# Reading a minibinder's interface with an ArsR family regulator

The target, an ArsR family transcriptional regulator from a Desulfurococcaceae archaeon, or possibly one domain of it: MKSVELKPEEVNELAKRIKLKVLHEDSDIVLASAPNDDQLVEIVKEILSYKPMNLKEIHYILSGIASEDKIRKALNNLISRGEVYIDSNNGKYILVTT

The starting minibinder, 93 residues long: QRLSAVARARERGRLGAELEALLARNAPHPVSLEVAEVPGPDHPDFDPERVRRLAERVRDILREVLPPDYEIFVILDEKEDGYANMSARVRRR

Structure prediction before any mutation:
């Protein structure tokens, strides 16, 4: 309960910025595909561009779109590429700015 | 075809009460509900019309119980075997 430091409005705004492959859309529903591994890497980068977050916070934004395991895999990919780094003091992932 | 717990839940009235409790417990965060497993877009048995009709049925059920300011997304999450898990994600506008 206390591991998530995001405000509800932050979660909703970040969730709205996620772009999925739309298979069908009308005035009432959107039918879409969940992101593949490469797409998820880019989505995680966009989320972290807002601010540093731990895994639970990232998953909270992506609930129903990607599992924690898939998000962890994306984070590990980004770390191996040198694009993300973990702050050992608070466990938050940080997008490396260049 | 197999329908999810949402589609198989016992009558619309009971689903409504359960959904309201989930929304209250999780408000204002998005809520995701499992619906079904279907052949995904890359599977040879993929049937886009059947998938669309299933998504519309899910929308009809959820719209009866959701507040009108909620958006409904139906998401296909493709697995390694080519099948996809279909879920409904609801989010307040």
């Amino acid at each position: 309960m206390k591991s998530v430091e995001l405000k509800p409005e932050e979660v909703n705004e970040l969730a709205k910025r996620i772009k999925l492959k739309v298979l069908h859309e009308d005035s009432d529903i959107v039918l879409a595909s969940a992101p593949n591994d490469d797409q998820l890497v880019e989505i995680v980068k966009e989320i972290l561009s807002y601010k540093p977050m731990n895994l639970k916070e990232i998953h909270y934004i992506l609930s129903g779109i990607a599992s924690e395991d898939k998000i962890r895999k994306a984070l590990n990919n980004l770390i191996s590429r040198g694009e993300v780094y973990i702050d050992s003091n608070n466990g938050k992932y940080i997008l490396v700015t260049t | 075809q197999r329908l999810s717990a949402v589609a198989r839940a016992r009558e619309r009235g009971r689903l409504g009460a359960e959904l309201e409790a989930l929304l209250a417990r999780n408000a204002p965060h998005p809520v995701s509900l499992e619906v079904a497993e279907v052949p995904g877009p890359d599977h040879p048995d993929f049937d886009p019309e059947r998938v669309r009709r299933l998504a519309e049925r899910v929308r009809d059920i959820l719209r009866e119980v959701l507040p009108p300011d909620y958006e409904i997304f139906v998401i296909l999450d493709e697995k390694e075997d080519g099948y996809a898990n279909m879920s409904a994600r609801v989010r307040r506008r």

The site centres on a target strand, Val30 to Ser33, which pairs with the binder's second strand. Nearby on the target are acidic Asp26 and Asp28, a helical face from Pro8 to Lys16, and the stretch from Tyr60 to Lys70.

All structures and outcomes here are computer predictions, unconfirmed by experiment. Each mutation is made in the binder's running best, initially the starting design.

## Mutant 1

Q: Leu76 touches target Leu23 and forms backbone hydrogen bonds with target Ala32 and Ala34. What does Leu76 to Glu do?

A: Computed binding goes down sharply, and the complex cannot be modelled reliably. A charge probably suits this hydrophobic patch poorly.

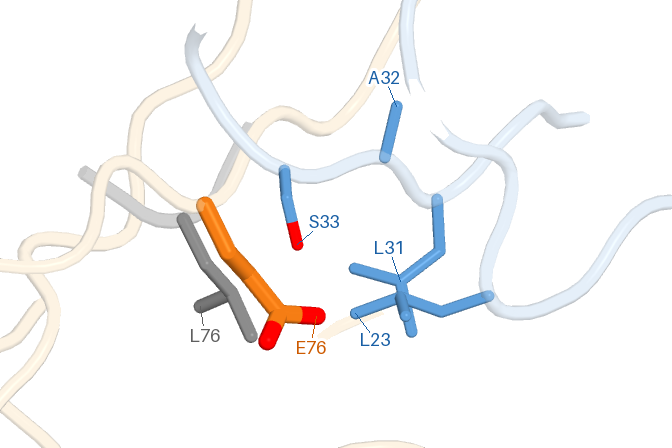
Leu76 to Glu, laid onto the earlier pose near target Leu23 and Leu31, with the old side chain gray, the new orange and target residues blue. In every panel, a dashed line is a polar contact in that particular model; the description keeps to bonds found in a majority of the models.

## Mutant 2

Q: Arg52 rests against target His24, and Phe73 against target Val30. What follows from Arg52 to Gln with Phe73 to Tyr?

A: The mutant is expected to be a much weaker binder, with no dependable placement. Either the shorter reach at 52 or the added hydroxyl at 73 could be responsible.

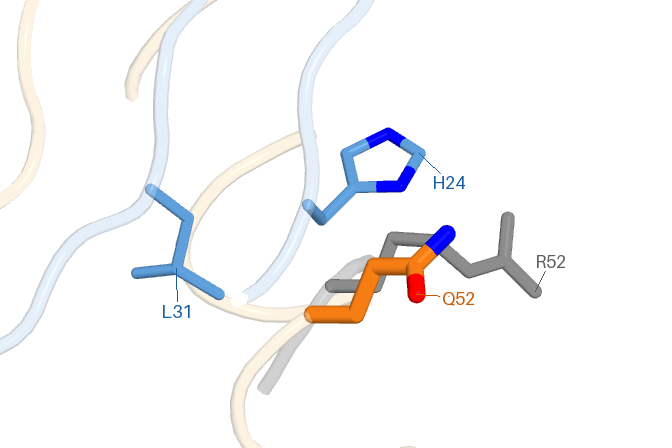
Arg52 to Gln beside target His24 and Leu31.

## Mutant 3

Q: Leu76 meets target Leu23, while Asp77 touches target Ala34 and forms a salt bridge with target Lys70. How does Leu76 to Ala with Asp77 to Glu fare?

A: Computed binding falls steeply, leaving the arrangement uncertain. Glutamate keeps the charge, so lost hydrophobic bulk at 76 is a plausible cause, though the longer acid may also fit badly.

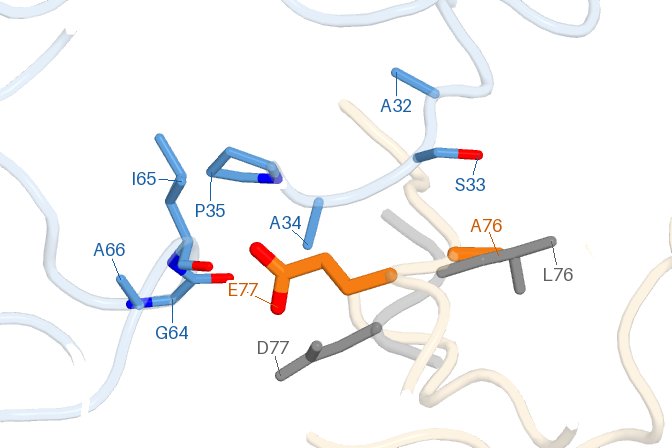
Leu76 to Ala and Asp77 to Glu, laid onto the earlier pose near target Ala32 to Pro35.

## Mutant 4

Q: Loop residue His29 contacts target Pro8 and Tyr60; strand residue Glu71 has no consistent partner. What about His29 to Asp with Glu71 to Arg?

A: This is expected to be a stronger binder and becomes the running best. Asp29 lies against target Pro8 and Val11, and Arg71 forms a salt bridge with target Glu25. Arg59 switches its bridge from target Asp28 to Asp26. The new charge pairing may help, but neither mutation is tested alone.

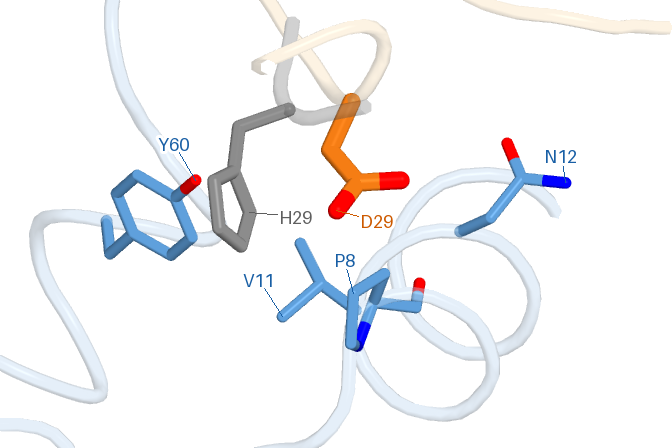
His29 to Asp among target Pro8, Val11, Asn12 and Tyr60.

## Mutant 5

Q: Ile72 makes a backbone hydrogen bond with target Val30, and Arg93 grazes target Asn12 and Lys16. What is the effect of Ile72 to Val with Arg93 to His?

A: Computed binding goes down. Val72 keeps its backbone bond and adds another to target Asp28, while His93 brushes target Lys16. These contacts do not explain the decline.

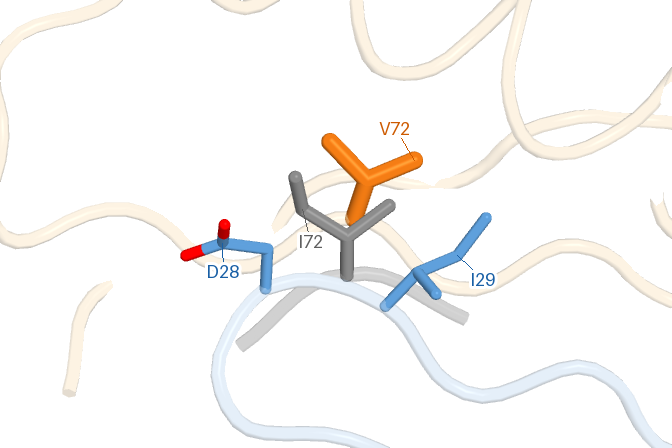
Ile72 to Val near target Asp28 and Ile29.

## Mutant 6

Q: Ile72 pairs with target Val30, and Arg92 lightly touches target Asn12 and Lys16. How does Ile72 to Asn with Arg92 to Pro compare?

A: A much weaker binder is expected. Asn72 keeps the pairing and Pro92 skims target Asn12, but Ser87 loses its hydrogen bond to target Gly64. A polar residue at 72 or a proline in the third strand may unsettle the binder's sheet.

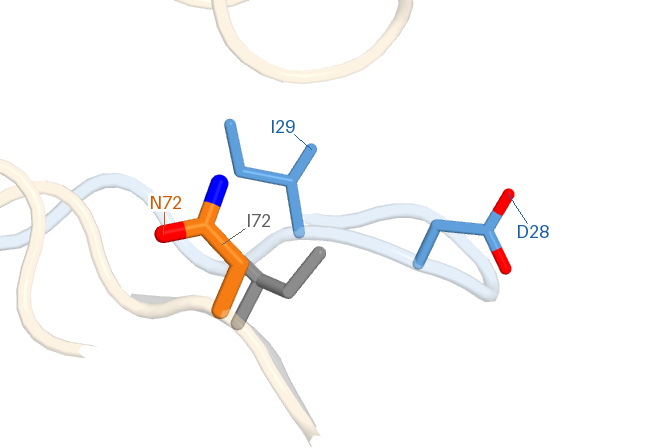
Ile72 to Asn near target Asp28 and Ile29.

## Mutant 7

Q: Val74 contacts target Ile29 and Leu31, and both it and Leu76 hydrogen-bond to the target strand's backbone. What happens with Val74 to Gly and Leu76 to Ala?

A: Computed binding drops heavily, and no trustworthy complex emerges. Trimming both side chains probably removes hydrophobic cover and loosens the pairing strand.

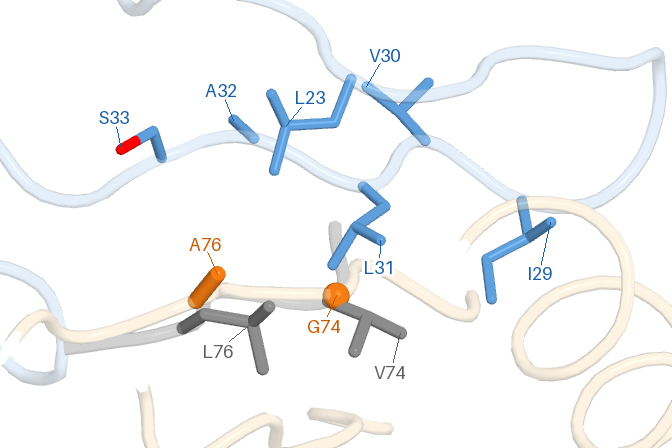
Val74 to Gly and Leu76 to Ala opposite target Leu23 and Ile29 to Ser33.

## Mutant 8

Q: Val51, in the second helix, sits against target Leu31. What does Val51 to Ala do?

A: Computed binding is about the same, and the mutation is not kept. Ala51 only brushes target Leu31, but Leu76 now contacts that residue, perhaps compensating.

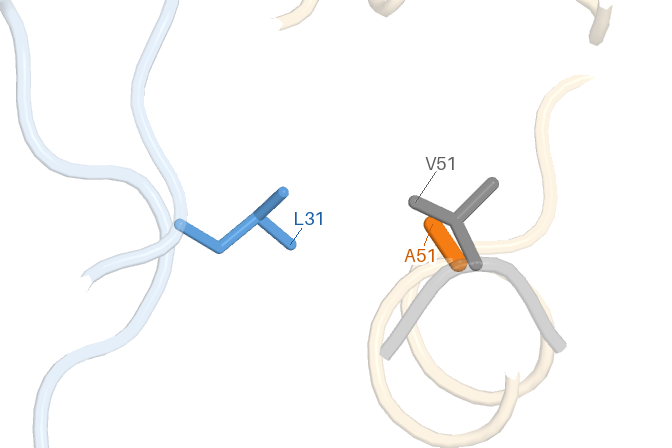
Val51 to Ala beside target Leu31.

## Mutant 9

Q: Arg91 lies against target Lys16, and Arg93 grazes target Asn12 and Lys16. What comes of Arg91 to Asp with Arg93 to Asp?

A: Computed binding hardly moves, so the running best stands. The aspartates make only faint contact, with target Ala15 and Lys16 respectively, and Arg71 loses its bridge. Neither replaced arginine appears essential.

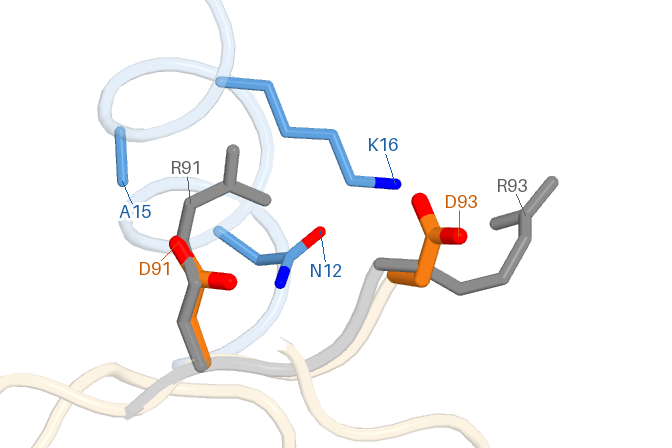
Arg91 to Asp and Arg93 to Asp near target Asn12, Ala15 and Lys16.

## Mutant 10

Q: Arg89 hydrogen-bonds to the backbone of target Ile61 and Ser63 and touches target Ile65; Arg91 meets target Lys16. How does Arg89 to His with Arg91 to Glu fare?

A: It is expected to be a weaker binder. His89 still bonds to target Ser63 but misses Ile61 and Ile65, and Glu91 finds no lasting partner. Since mutant 9 tolerates an acid at 91, the shorter reach at 89 is the likelier cause.

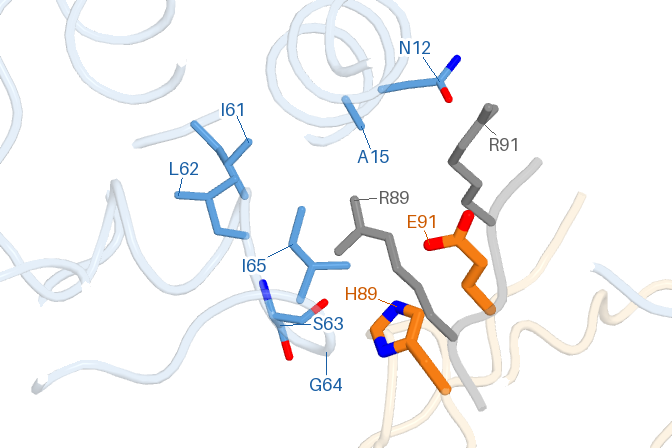
Arg89 to His and Arg91 to Glu near target Asn12, Ala15 and Ile61 to Ile65.

## Mutant 11

Q: Arg59 bridges to target Asp26 and touches target Asp28 and Ile29; Phe73 covers target Val30. What about Arg59 to Glu with Phe73 to Leu?

A: Computed binding goes far down, with no reliable docking. Glutamate is probably repelled by the target's aspartates, and losing the aromatic ring may also matter.

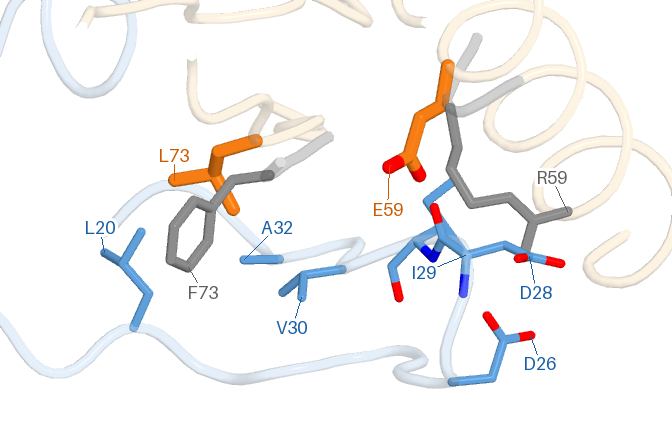
Arg59 to Glu and Phe73 to Leu near target Asp26, Asp28, Ile29 and Val30.

## Mutant 12

Q: Asp29 contacts target Pro8 and Val11, and Ser32 skims target Ser63 and Gly64. What follows from Asp29 to Asn with Ser32 to Ala?

A: Computed binding goes up, and both mutations enter the running best. Asn29 settles against target Tyr60, and Ala32 against target Ser63. Asn26 gains a hydrogen bond to target Tyr60, while Pro28 contacts target Pro8 and bonds through its backbone to target Asn12. Shedding a charge and a hydroxyl may let this region sit closer.

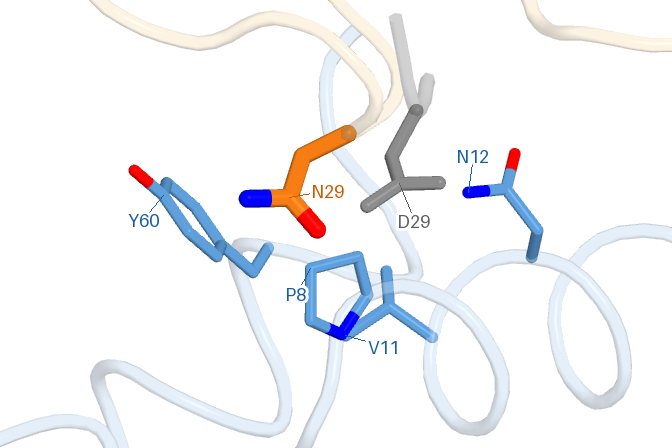
Asp29 to Asn among target Pro8, Val11, Asn12 and Tyr60.

## Mutant 13

Q: Arg59 lies along target Asp28 and Ile29, and Arg71 bridges to target Glu25. What is the effect of Arg59 to Met with Arg71 to His?

A: The mutant is expected to be a far weaker binder. Met59 retains only target Ile29, His71 has no stable contact, and Ile72 loses its backbone bond to target Val30. This acidic edge seems to favor positive charge.

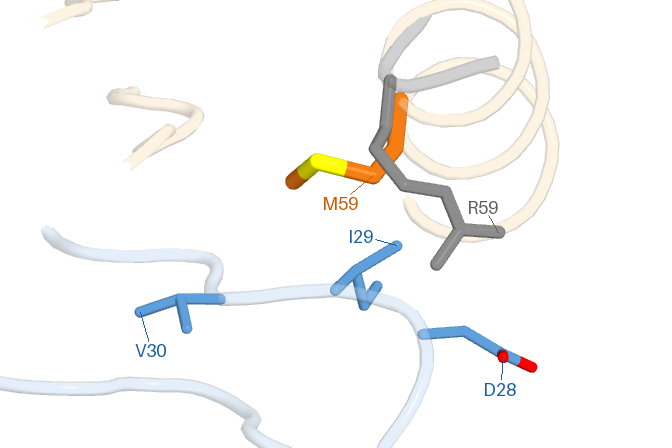
Arg59 to Met near target Asp28, Ile29 and Val30.

## Mutant 14

Q: Pro30 rests on target Val11, and Ala32 on target Ser63. How does Pro30 to Asn with Ala32 to Ser compare?

A: Computed binding goes down substantially. Both new residues touch the target only lightly, and the contacts that Asn26 and Pro28 gained in mutant 12 disappear. Proline's rigidity, alanine's fit or both may hold the loop in place.

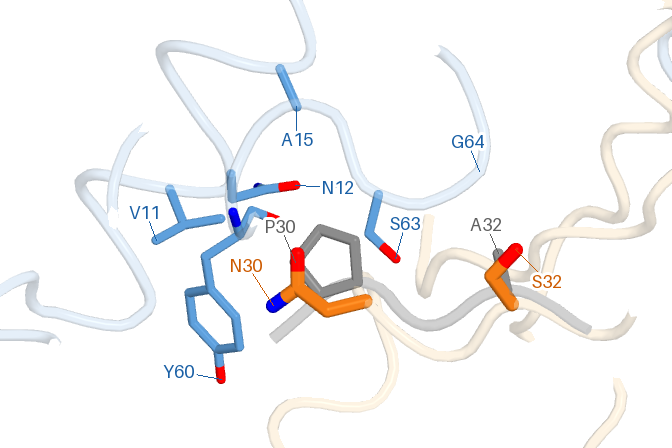
Pro30 to Asn and Ala32 to Ser near target Val11, Tyr60 and Ser63.

## Mutant 15

Q: Phe73 contacts target Val30, and Arg91 contacts target Ala15 and Lys16. What happens with Phe73 to Ile and Arg91 to His?

A: A much weaker binder is expected. Ile73 still reaches target Val30, but His91 has no regular partner and Arg71's bridge is lost. Given the earlier tolerance at 91, suspicion falls on the missing phenyl ring.

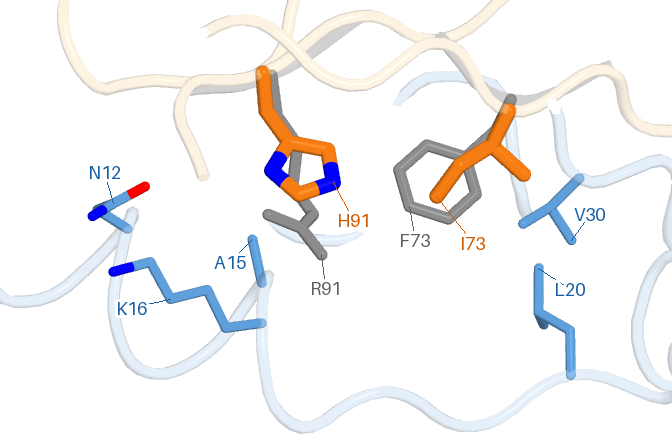
Phe73 to Ile and Arg91 to His near target Ala15, Lys16, Leu20 and Val30.

## Mutant 16

Q: Val51 still sits against target Leu31. What does Val51 to Ala do in the current running best?

A: Computed binding goes up, and Ala51 is kept. As in mutant 8, alanine only brushes target Leu31 while Leu76 gains contact with it. The smaller residue may make room, but the contacts do not explain why it helps only now.

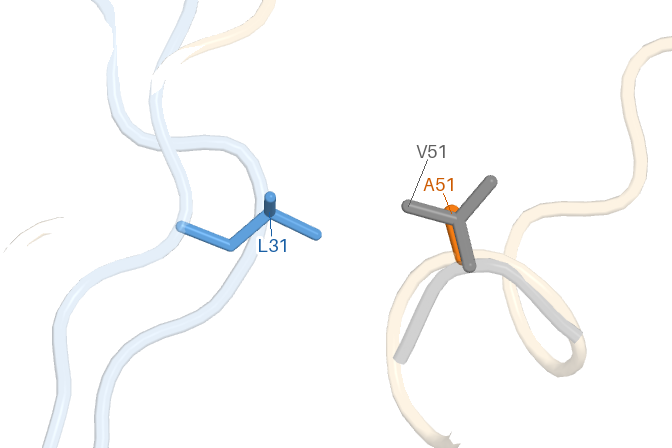
Val51 to Ala beside target Leu31.

## Mutant 17

Q: Arg91 lies against target Ala15 and Lys16. What comes of Arg91 to Gln?

A: Computed binding is essentially unchanged, and Arg91 stays. Gln91 grazes the same residues, while Asn29 gains contact with target Val11 and a hydrogen bond to target Tyr60. Position 91 seems not to need its charge.

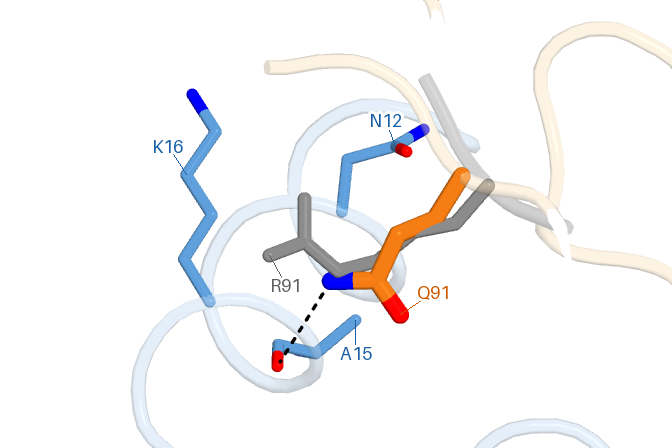
Arg91 to Gln near target Asn12, Ala15 and Lys16.

## Mutant 18

Q: Phe73 covers target Val30, and Arg89 engages target Ile61, Ser63 and Ile65. How does Phe73 to Thr with Arg89 to Ala fare?

A: Computed binding falls a long way. Thr73 scarcely reaches target Val30, Ala89 just skims target Gly64, and Asn26, Pro28 and Pro30 lose contacts. Both replacements are probably too short to span the gap.

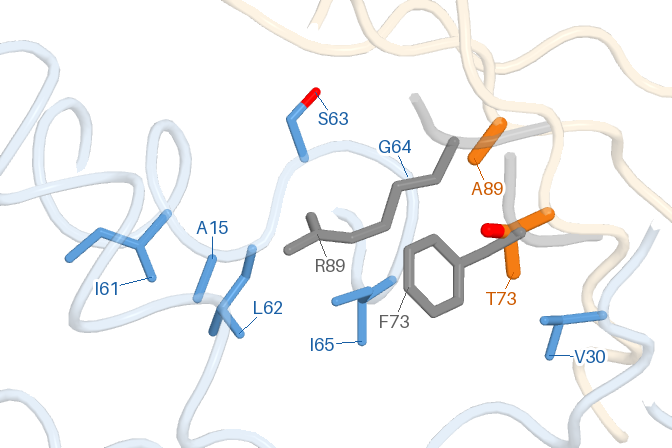
Phe73 to Thr and Arg89 to Ala near target Val30 and Ile61 to Ile65.

## Mutant 19

Q: Val31 grazes target Ser63, while Asp77 touches target Ala34 and bridges to target Lys70. What about Val31 to Ala with Asp77 to Ala?

A: This is expected to be a much weaker binder. Ala31 has no steady partner, Ala77 cannot form the bridge, and Pro28, Asn29 and Pro30 lose contacts. The lost charge pair may matter, as may valine's support of the loop.

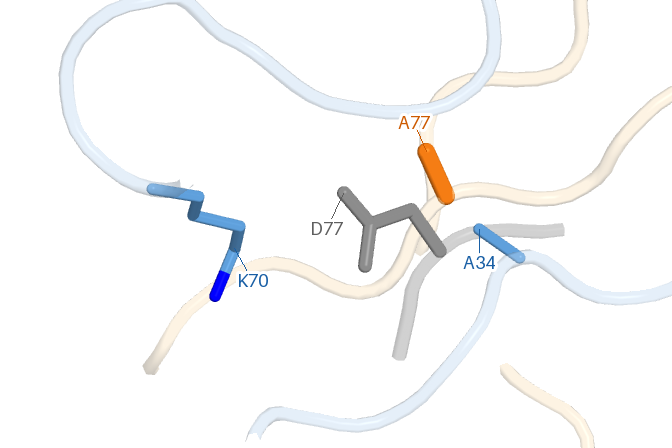
Asp77 to Ala near target Ala34 and Lys70.

## The overall best

Mutant 16 is the overall best, carrying His29 to Asn, Ser32 to Ala, Val51 to Ala and Glu71 to Arg. It is expected to be a much stronger binder than the start, and its interface is modelled with confidence.

Its sequence: QRLSAVARARERGRLGAELEALLARNAPNPVALEVAEVPGPDHPDFDPERARRLAERVRDILREVLPPDYRIFVILDEKEDGYANMSARVRRR

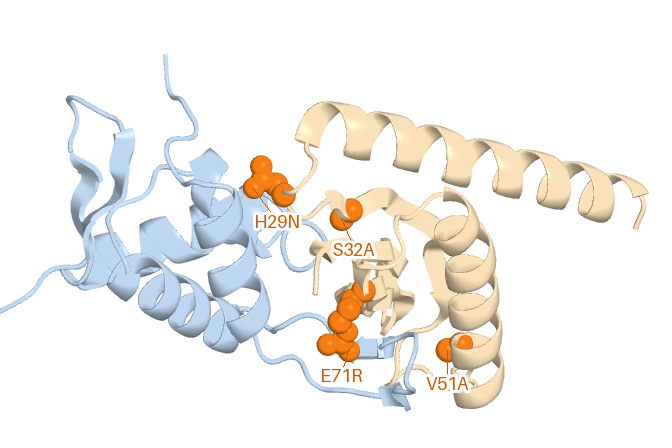
The final complex, with the target pale blue, the binder pale orange and side chains that differ from the start as orange spheres.

## What this target wants

The predictions favor a binder strand, residues 72 to 76, paired with the backbone of target Val30, Ala32 and Ala34. Its side chains are hydrophobic: Ile72 meets target Ile29, Phe73 target Val30, Val74 and Leu76 target Leu31, and Ile75 target Leu20 and Ile65.

Around that strand, they favor Arg59 and Arg71 facing the target's acidic edge, Asp77 opposite target Lys70, and a long hydrogen-bond donor, Arg89, reaching the backbone of target Ile61 and Ser63. Neutral Asn29, rigid Pro30 and small Ala32 suit the surface around target Val11, Tyr60 and Ser63. Alanine at 51 can help, depending on the other mutations present, and position 91 is tolerant.

The predictions argue most directly against an acid at 76. They also disfavor shrinking the strand's hydrophobic residues, replacing Phe73 or Arg89, and removing the complementary charges, although those lessons come from paired mutations and are less certain.